The target was a DUF2255 family protein from a Gammaproteobacteria bacterium.

Target sequence: MGGRAGGARRGTVSRVPDDWGFSDAVDTVQLETGADAYSVNVWGVAVGPHFYVASSRGGGSRWAQHIVQTPVVRLRIDDAVYPLRASRVEDEAELATVTAAYVRKYEVEQGENFVTTAWVFRLDAREGS

Starting minibinder sequence: MSKEEAAALLKQLPRKDRRRLRRIQFEFVTEISEEAPPGAYTAKDIERILAIVIAGLKLGKEAREEAIALLKSLPSKVFRARQELIAFLEE

Predicted complex (target, then binder):
């Protein structure tokens, strides 16, 4: 019969954009990780066609360990939900670019410790998303 | 207080204080999510808490006391970044 209207608060699965610039206006986003849809608030940045999140404690956060086990994530920005796949960024030039983006967006200056200690993840569209 | 007003107050802090605060906030955002009950704090809740802390650093004793009281009301497991924010406010 008629279903309940899904409210914007539950999030609508959205097409994954190829430009995340709109996210510059949103300081805190949500990342769902793991089999049980564990959800955390995180800061994240747009660089080129990609969105990035970072664990300043490297593997010391639960959500980062979930990604190691299964890289399937869902990113929530406001009421939109994006099904993505996370991969750890290890390229030094890419890490430096993402670090600069965090500094520009949040005024967070982590210096060389952020580049060497943090785990930075790039979030990309899944196949057949 | 609006997001724009909080941003303006943040820029009024000396650069060293802004950098200290933003480092602590970076850790606080995740810590509150991982240590509080699931779903207890929305992004808007977190941004409101952070705005109150910024106001507490700039707007005088009453704002400072409000920020400290708010931080102390958080679940006890939200500990490390909260303690750093309270210490900063008490200086």
């Amino acid at each position: 019969m008629g279903g309940r209207a899904g409210g914007a608060r539950r999030g609508t699965v959205s097409r994954v954009p190829d430009d995340w610039g709109f996210s510059d206006a949103v300081d805190t986003v949500q990342l769902e990780t793991g089999a049980d849809a564990y959800s955390v608030n995180v800061w994240g940045v747009a660089v080129g066609p990609h969105f990035y999140v970072a664990s300043s404690r490297g593997g010391g956060s639960r959500w980062a360990q979930h990604i190691v086990q299964t890289p399937v994530v869902r990113l929530r920005i406001d009421d939109a939900v994006y099904p993505l796949r996370a991969s750890r960024v290890e390229d030094e030039a890419e890490l430096a670019t993402v670090t600069a983006a965090y500094v520009r967006k949040y005024e967070v200056e982590q210096g060389e410790n952020f580049v060497t200690t943090a785990w930075v993840f790039r979030l990309d569209a899944r196949e057949g998303s | 207080m609006s997001k724009e007003e909080a941003a303006a107050l943040l820029k009024q802090l000396p650069r060293k204080d802004r950098r200290r605060l933003r480092r602590i906030q970076f850790e606080f955002v995740t810590e509150i999510s991982e240590e509080a009950p699931p779903g207890a704090y929305t992004a808007k809740d977190i941004e409101r808490i952070l705005a109150i802390v910024i106001a507490g650093l700039k707007l005088g004793k009453e704002a400072r006391e409000e920020a400290i009281a708010l931080l102390k009301s958080l679940p006890s497991k939200v500990f490390r970044a909260r303690q750093e924010l309270i210490a900063f406010l008490e200086e």

All structures and effects on binding here were computed rather than measured, and may be mistaken.

The first mutant changed the binder's valine 29 to threonine and alanine 43 to proline. Val29, in helix 2, had packed against target Asn41, Val42 and Trp43, and Ala43, in helix 3, against target Thr28. The mutant scored far below the starting design, which remained the reference. Pro43 still met Thr28, but Thr29 kept only Asn41, suggesting that a polar group suited this hydrophobic patch poorly. Binder Arg18 also lost its salt bridge to target Glu107, and binder Ser33 a hydrogen bond to Asn41.

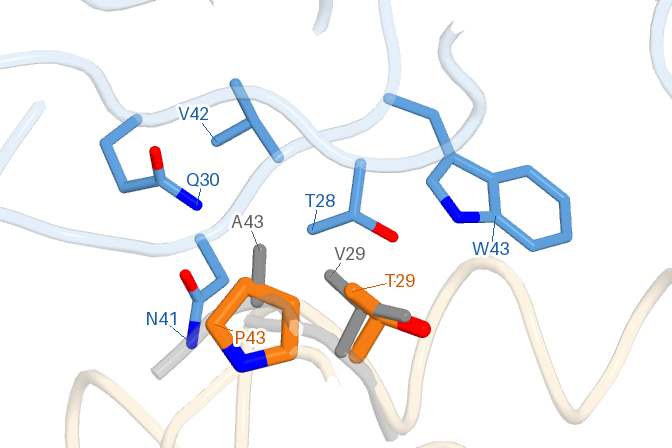
Valine 29 to threonine and alanine 43 to proline near target Thr28, Asn41 and Trp43, with old side chains gray, new ones orange and target residues blue. Dashes in these pictures mark polar contacts in a single prediction; only those that persist from model to model count as bonds in the text.

Next came alanine 43 to glycine, at the contact with target Thr28, and glutamate 65 to lysine, in helix 4 with no lasting target contact. Predicted binding was essentially unchanged, and neither was kept. Gly43 traded the packing for a backbone hydrogen bond to target Asn41, perhaps an even exchange, while Lys65 found no partner.

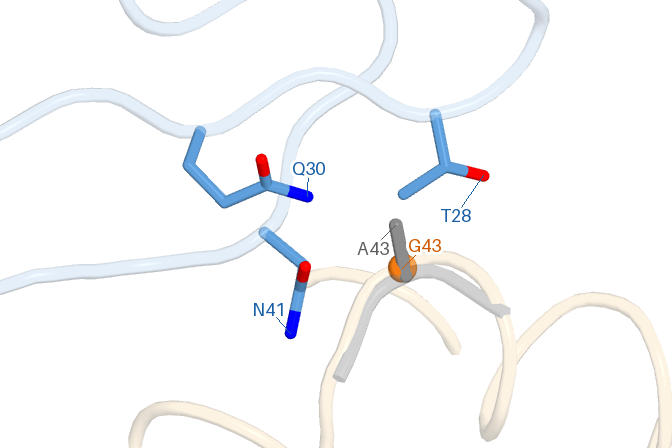
Alanine 43 to glycine, with target Thr28, Gln30 and Asn41.

Alanine 43 to glutamate, again beside target Thr28, was paired with arginine 15 to lysine, at a helix 2 position that made no regular contact. The pair was predicted to be harmless but was not adopted. Glu43 kept Thr28, formed a salt bridge with target Arg10 and hydrogen-bonded to Gln30. Such polar contacts may barely repay the cost of shedding water.

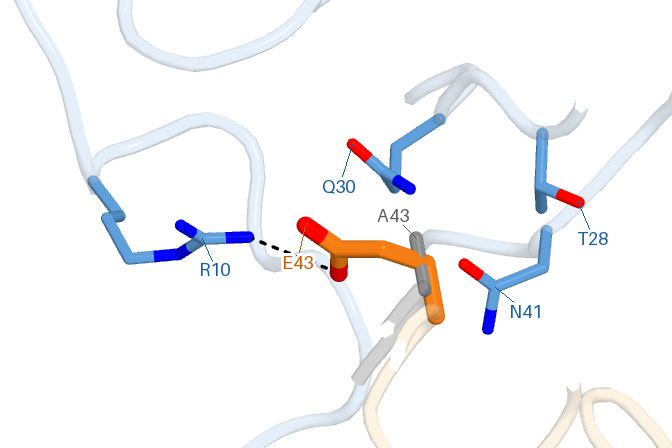
Alanine 43 to glutamate, with target Arg10, Thr28 and Gln30.

Glutamine 25 to leucine and valine 29 to leucine altered two helix 2 residues that lay against target Trp43. Predicted binding was greatly reduced. The binder could no longer be placed reliably. Leucine may have been too long for the valine's space, or the glutamine's amide may have mattered.

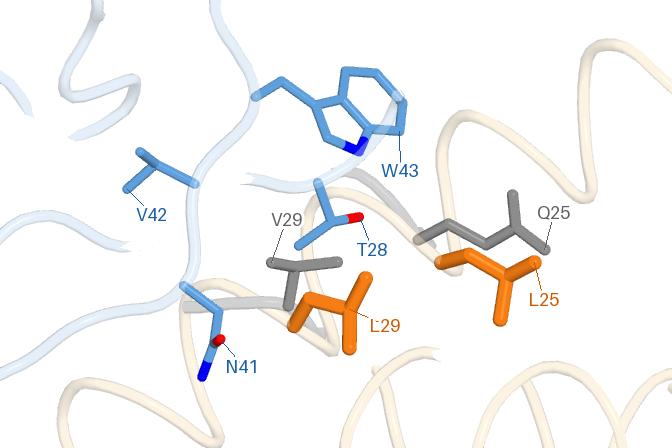
Glutamine 25 to leucine and valine 29 to leucine, with target Asn41, Val42 and Trp43.

Another mutant combined serine 33 to tyrosine with glutamate 47 to threonine. Ser33 had touched target Val40 and hydrogen-bonded to Asn41, while Glu47 sat near the like-charged target Asp27. This was predicted to be very harmful, and no clear binding mode emerged. A large ring probably could not fit where serine approached the target's backbone, outweighing any relief of charge repulsion.

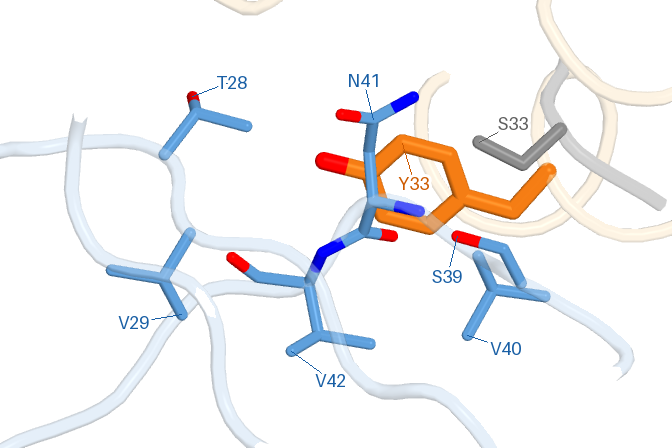
Serine 33 to tyrosine, overlaid on the reference pose, with target Ser39, Val40 and Asn41.

Glutamine 25 to phenylalanine, next to target Trp43, came with glutamate 34 to leucine. Glu34 had formed a salt bridge with target Arg57, packed against Ser61 and Arg62, and hydrogen-bonded to the backbone of Arg62 and Trp63. The mutant scored far below the reference, with an uncertain pose. Leucine could replace neither the charge nor the side-chain hydrogen bonds, a plausible cause, though Phe25 may have contributed.

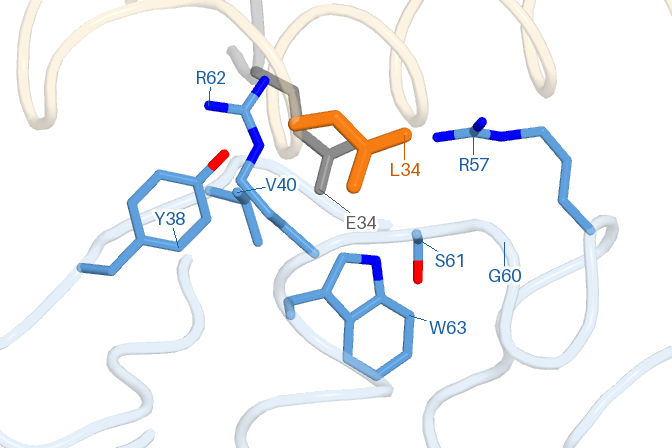
Glutamate 34 to leucine, overlaid on the reference pose, with target Arg57, Ser61, Arg62 and Trp63.

Phenylalanine 26 to leucine was tried with glutamate 35 to lysine. Phe26 had nestled among target Trp43, Ser56, Tyr102 and Phe114, whereas Glu35 only grazed target Arg62. The mutations were predicted to diminish binding sharply, and the complex became ill defined. Leucine presumably matched the aromatic pocket less well, and Lys35 may have repelled Arg62.

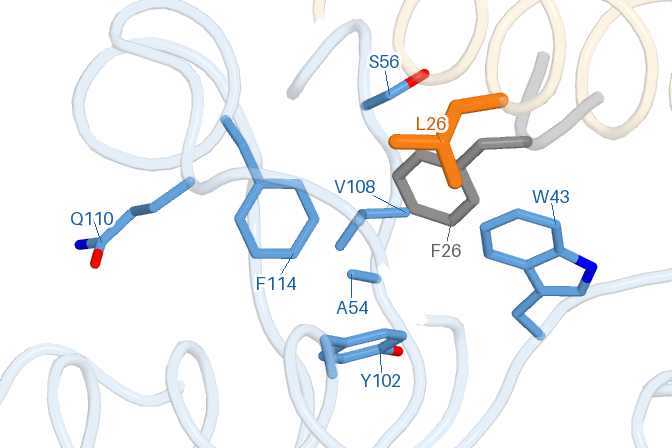
Phenylalanine 26 to leucine, with target Trp43, Ser56, Tyr102 and Phe114.

Arginine 18 to lysine and glutamine 25 to lysine replaced the binder's salt-bridge partner for target Glu107 and its contact with target Trp43. Predicted binding fell steeply, leaving no dependable pose. Since Lys18 preserved the charge, either arginine's reach and shape mattered or position 25 again resisted change.

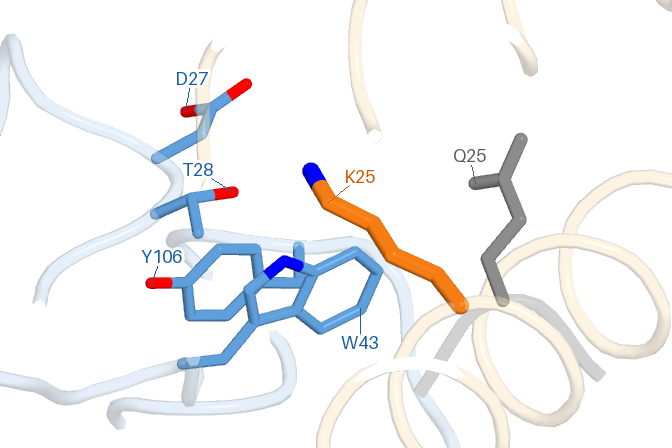
Glutamine 25 to lysine, overlaid on the reference pose, with target Asp27, Trp43 and Tyr106.

Arginine 18 to leucine and phenylalanine 26 to valine involved the same bridge to target Glu107 and the target's aromatic pocket. The result scored far below the reference and had no settled placement. Leucine could not pair with a carboxylate, and valine probably left much of the pocket empty. Either might have sufficed.

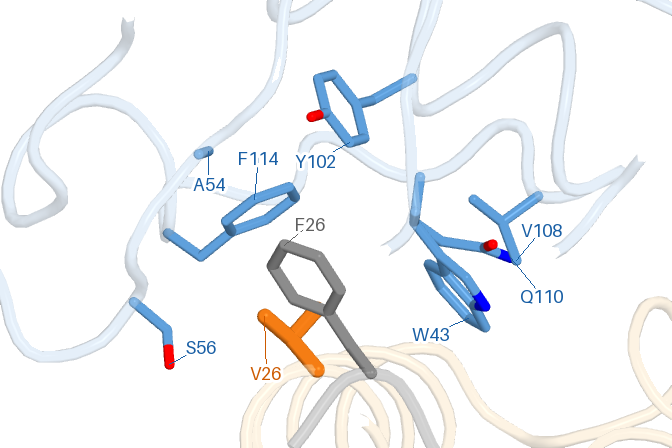
Phenylalanine 26 to valine, with target Trp43, Tyr102 and Phe114.

Glutamate 27 to glutamine and glutamate 34 to glutamine neutralized two binder residues, one brushing target Ser56 and the other paired with target Arg57. The combination was predicted to be severely harmful, and the docking was unreliable. Glutamine has nearly the shape of glutamate, so lost charge was the likely cause, most plausibly at position 34.

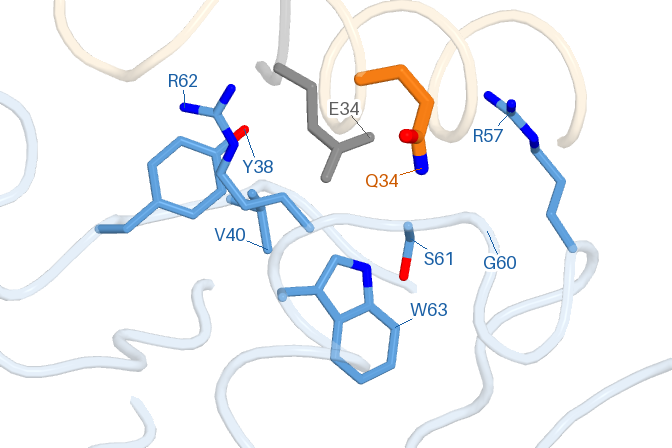
Glutamate 34 to glutamine, with target Arg57, Ser61, Arg62 and Trp63.

Arginine 15 to histidine, at a position without a persistent contact, accompanied tyrosine 41 to glutamate, in a binder loop whose backbone hydrogen-bonded to target Asn41. Predicted binding was much reduced, and the binder's position became uncertain. The contacts did not explain this, since glutamate has the same backbone. The tyrosine ring may have supported the loop.

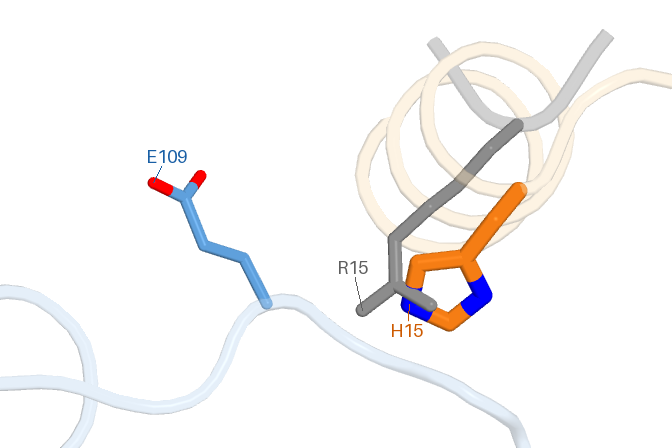
Arginine 15 to histidine, with target Glu109.

Alanine 43 to proline, at the contact with target Thr28, returned alongside serine 76 to alanine, in a loop that did not engage the target. This mutant scored above the reference and replaced it. Pro43 packed against both Thr28 and Gln30, while Ala76 made no steady contact and binder Glu34 lost its hydrogen bond to target Trp63. Proline may have widened the contact and stiffened the beginning of helix 3, though Ala76 could have helped indirectly. In hindsight, Thr29 was the likelier culprit in the first mutant.

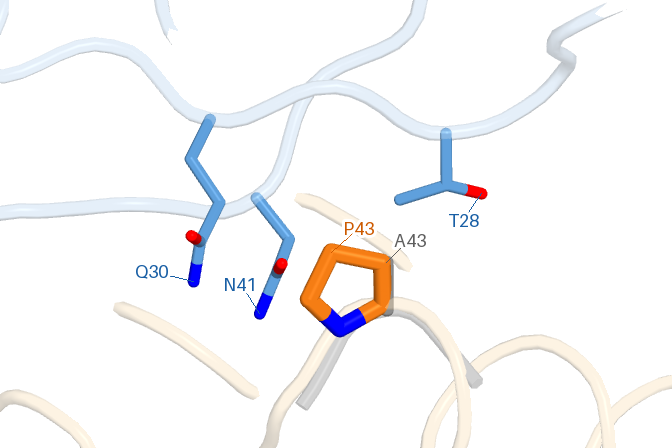
Alanine 43 to proline, with target Thr28, Gln30 and Asn41.

On that background, helix 3 received aspartate 45 to lysine and isoleucine 46 to valine. Asp45 had no regular partner on the target, and Ile46 packed against target Thr28 and Asn41. The pair was predicted to boost binding and became the reference. Lys45 remained unengaged, and Val46 only skimmed Asn41. Binder Val29 exchanged its packing on target Asn41 and Val42 for a backbone hydrogen bond to Asn41, and binder Ser33 swapped a hydrogen bond to Asn41 for packing. The smaller valine may have let the helices settle differently, but an effect of the charge reversal could not be excluded.

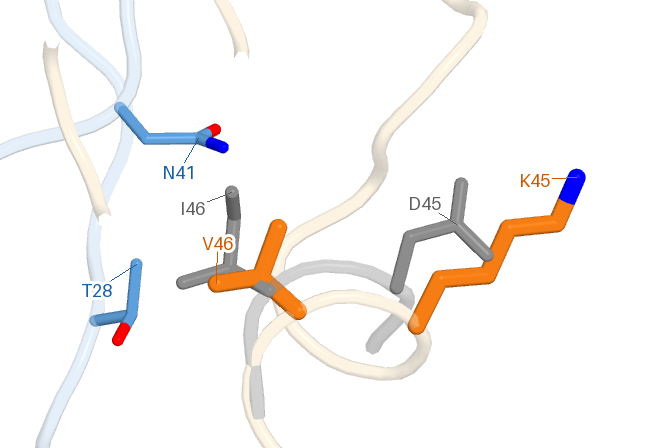
Isoleucine 46 to valine and aspartate 45 to lysine, with target Thr28 and Asn41.

Lysine 3 to asparagine was combined with phenylalanine 26 to asparagine. In this reference, Lys3 of helix 1 hydrogen-bonded to the backbone of target Ala25, and Phe26 lay against target Trp43, Tyr102 and Val108. Predicted binding dropped greatly, with no convincing arrangement of the chains. A small polar amide was probably a poor substitute in that hydrophobic pocket.

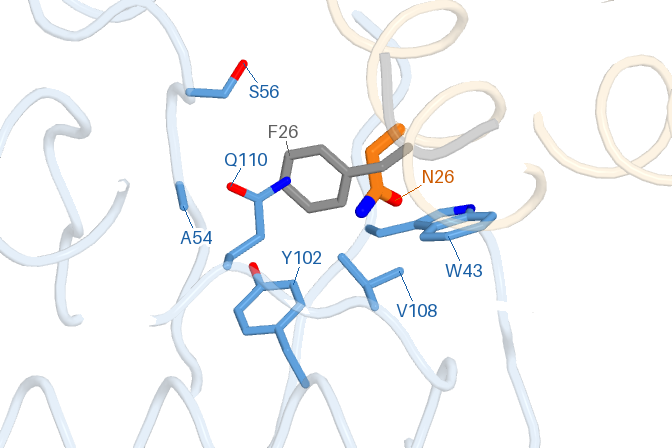
Phenylalanine 26 to asparagine, overlaid on the reference pose, with target Trp43, Tyr102 and Val108.

Phenylalanine 26 to tryptophan, in the same pocket, was joined by arginine 22 to histidine. Arg22 had hydrogen-bonded to the backbone of target Tyr106 and rested on Glu107. The mutant scored far below the reference and could not be positioned with confidence. Tryptophan may have overfilled a space suited to phenylalanine, and histidine may have fallen short of Tyr106.

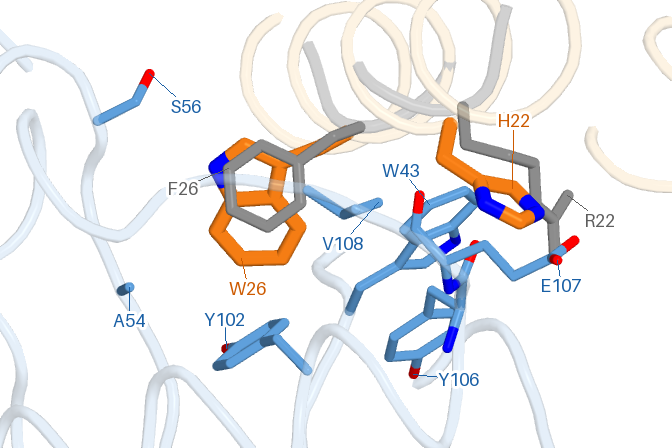
Phenylalanine 26 to tryptophan and arginine 22 to histidine, overlaid on the reference pose, with target Trp43, Tyr102, Tyr106 and Glu107.

Lysine 3 to glutamate and glutamate 34 to proline changed the binder's links to target Ala25 and Arg57. They were predicted to be highly harmful, and no well-defined complex appeared. Glutamate could not donate the lysine's hydrogen bond, while proline removed the salt-bridging charge and may have distorted helix 2.

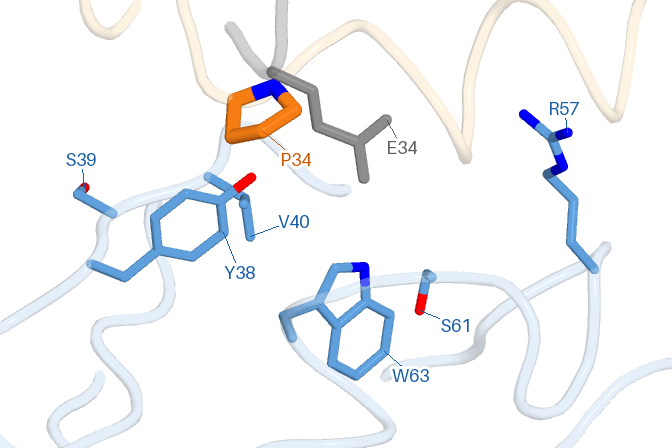
Glutamate 34 to proline, with target Val40, Arg57 and Trp63.

Glutamate 34 to leucine, at the bridge to target Arg57, was then paired with proline 43 to tyrosine, at the contact with target Thr28 and Gln30. Predicted binding was strongly reduced and the pose was doubtful. This fitted the other losses of charge at position 34, although tyrosine may also have crowded the target's strand.

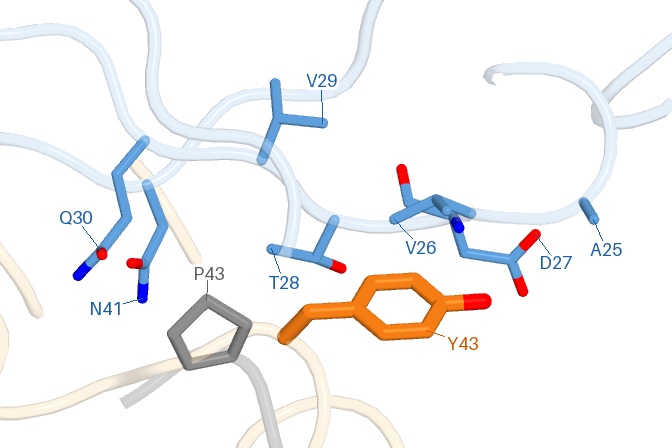
Proline 43 to tyrosine, overlaid on the reference pose, with target Thr28, Gln30 and Asn41.

Arginine 23 to alanine came with proline 43 to leucine. Arg23 had lightly touched target Val108 and Gln110, and Pro43 had packed on target Thr28 and Gln30. The mutant scored far below the reference. Leu43 retained only Thr28, and Ala23 only a faint contact with Val108. Binder Arg22 moved from target Glu107 to Asp27 and Trp43, Phe26 lost target Val108, and a hydrogen bond to target Asn41 was lost at binder Val29 but regained at Ser33. The binder seemed to have shifted into a poorer fit, for which either mutation could have been responsible.

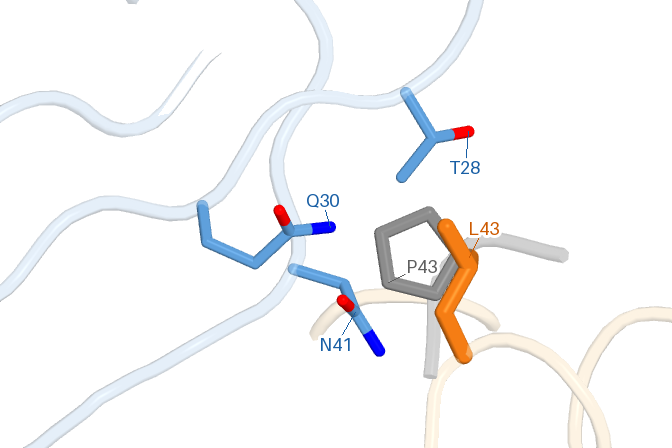
Proline 43 to leucine, with target Thr28, Gln30 and Asn41.

Threonine 30 to leucine was also tested with proline 43 to leucine, at the Thr28 and Gln30 contact. Binder Thr30 had hydrogen-bonded to the backbone of target Asn41. The pair was predicted to diminish binding greatly, and no trustworthy pose remained. Leu30 lacked the hydroxyl for that bond, but Leu43 had already appeared in a poor mutant, so the cause stayed ambiguous.

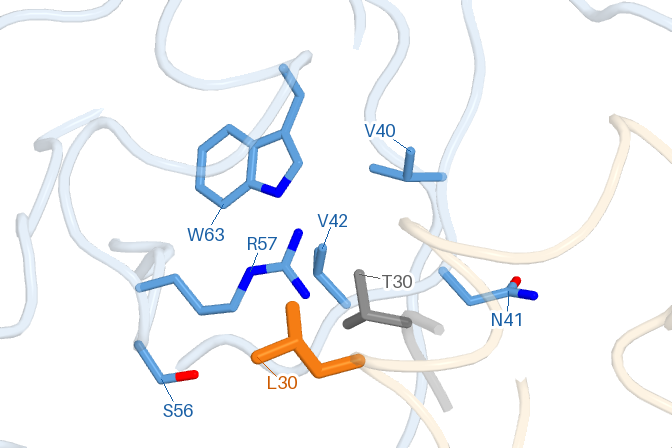
Threonine 30 to leucine, with target Val40, Asn41 and Val42.

The best design carried alanine 43 to proline, aspartate 45 to lysine, isoleucine 46 to valine and serine 76 to alanine. It scored far above the start, with a confidently predicted interface.

Final sequence: MSKEEAAALLKQLPRKDRRRLRRIQFEFVTEISEEAPPGAYTPKKVERILAIVIAGLKLGKEAREEAIALLKSLPAKVFRARQELIAFLEE

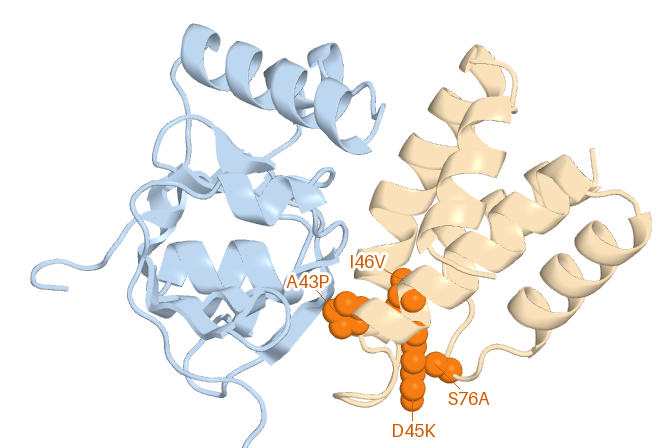
The final complex, with the target pale blue, the binder pale orange and side chains that differ from the start as orange spheres.

The predictions favored a binder that kept helix 2 intact, though paired mutations left individual contributions inferred. Its core was Phe26 against target Trp43, Tyr102 and Val108, with Gln25 and a compact, nonpolar Val29 also on Trp43. Small hydroxyl side chains, Thr30 and Ser33, bonded to the backbone of target Asn41, and the binder's Tyr41 loop also engaged that residue. Charges flanked this core: binder Arg18, Arg19 and Arg22 faced the target's Tyr106 to Glu109 stretch, and binder Glu34 paired with target Arg57.

The room for improvement appeared to lie in helix 3, where the favored design had Pro43 against target Thr28 and Gln30, followed by Lys45 and the smaller Val46. The predictions argued against resizing Phe26, replacing Gln25 or Val29, removing the charge at position 34, and placing bulky hydrophobic side chains at positions 30, 33 or 43.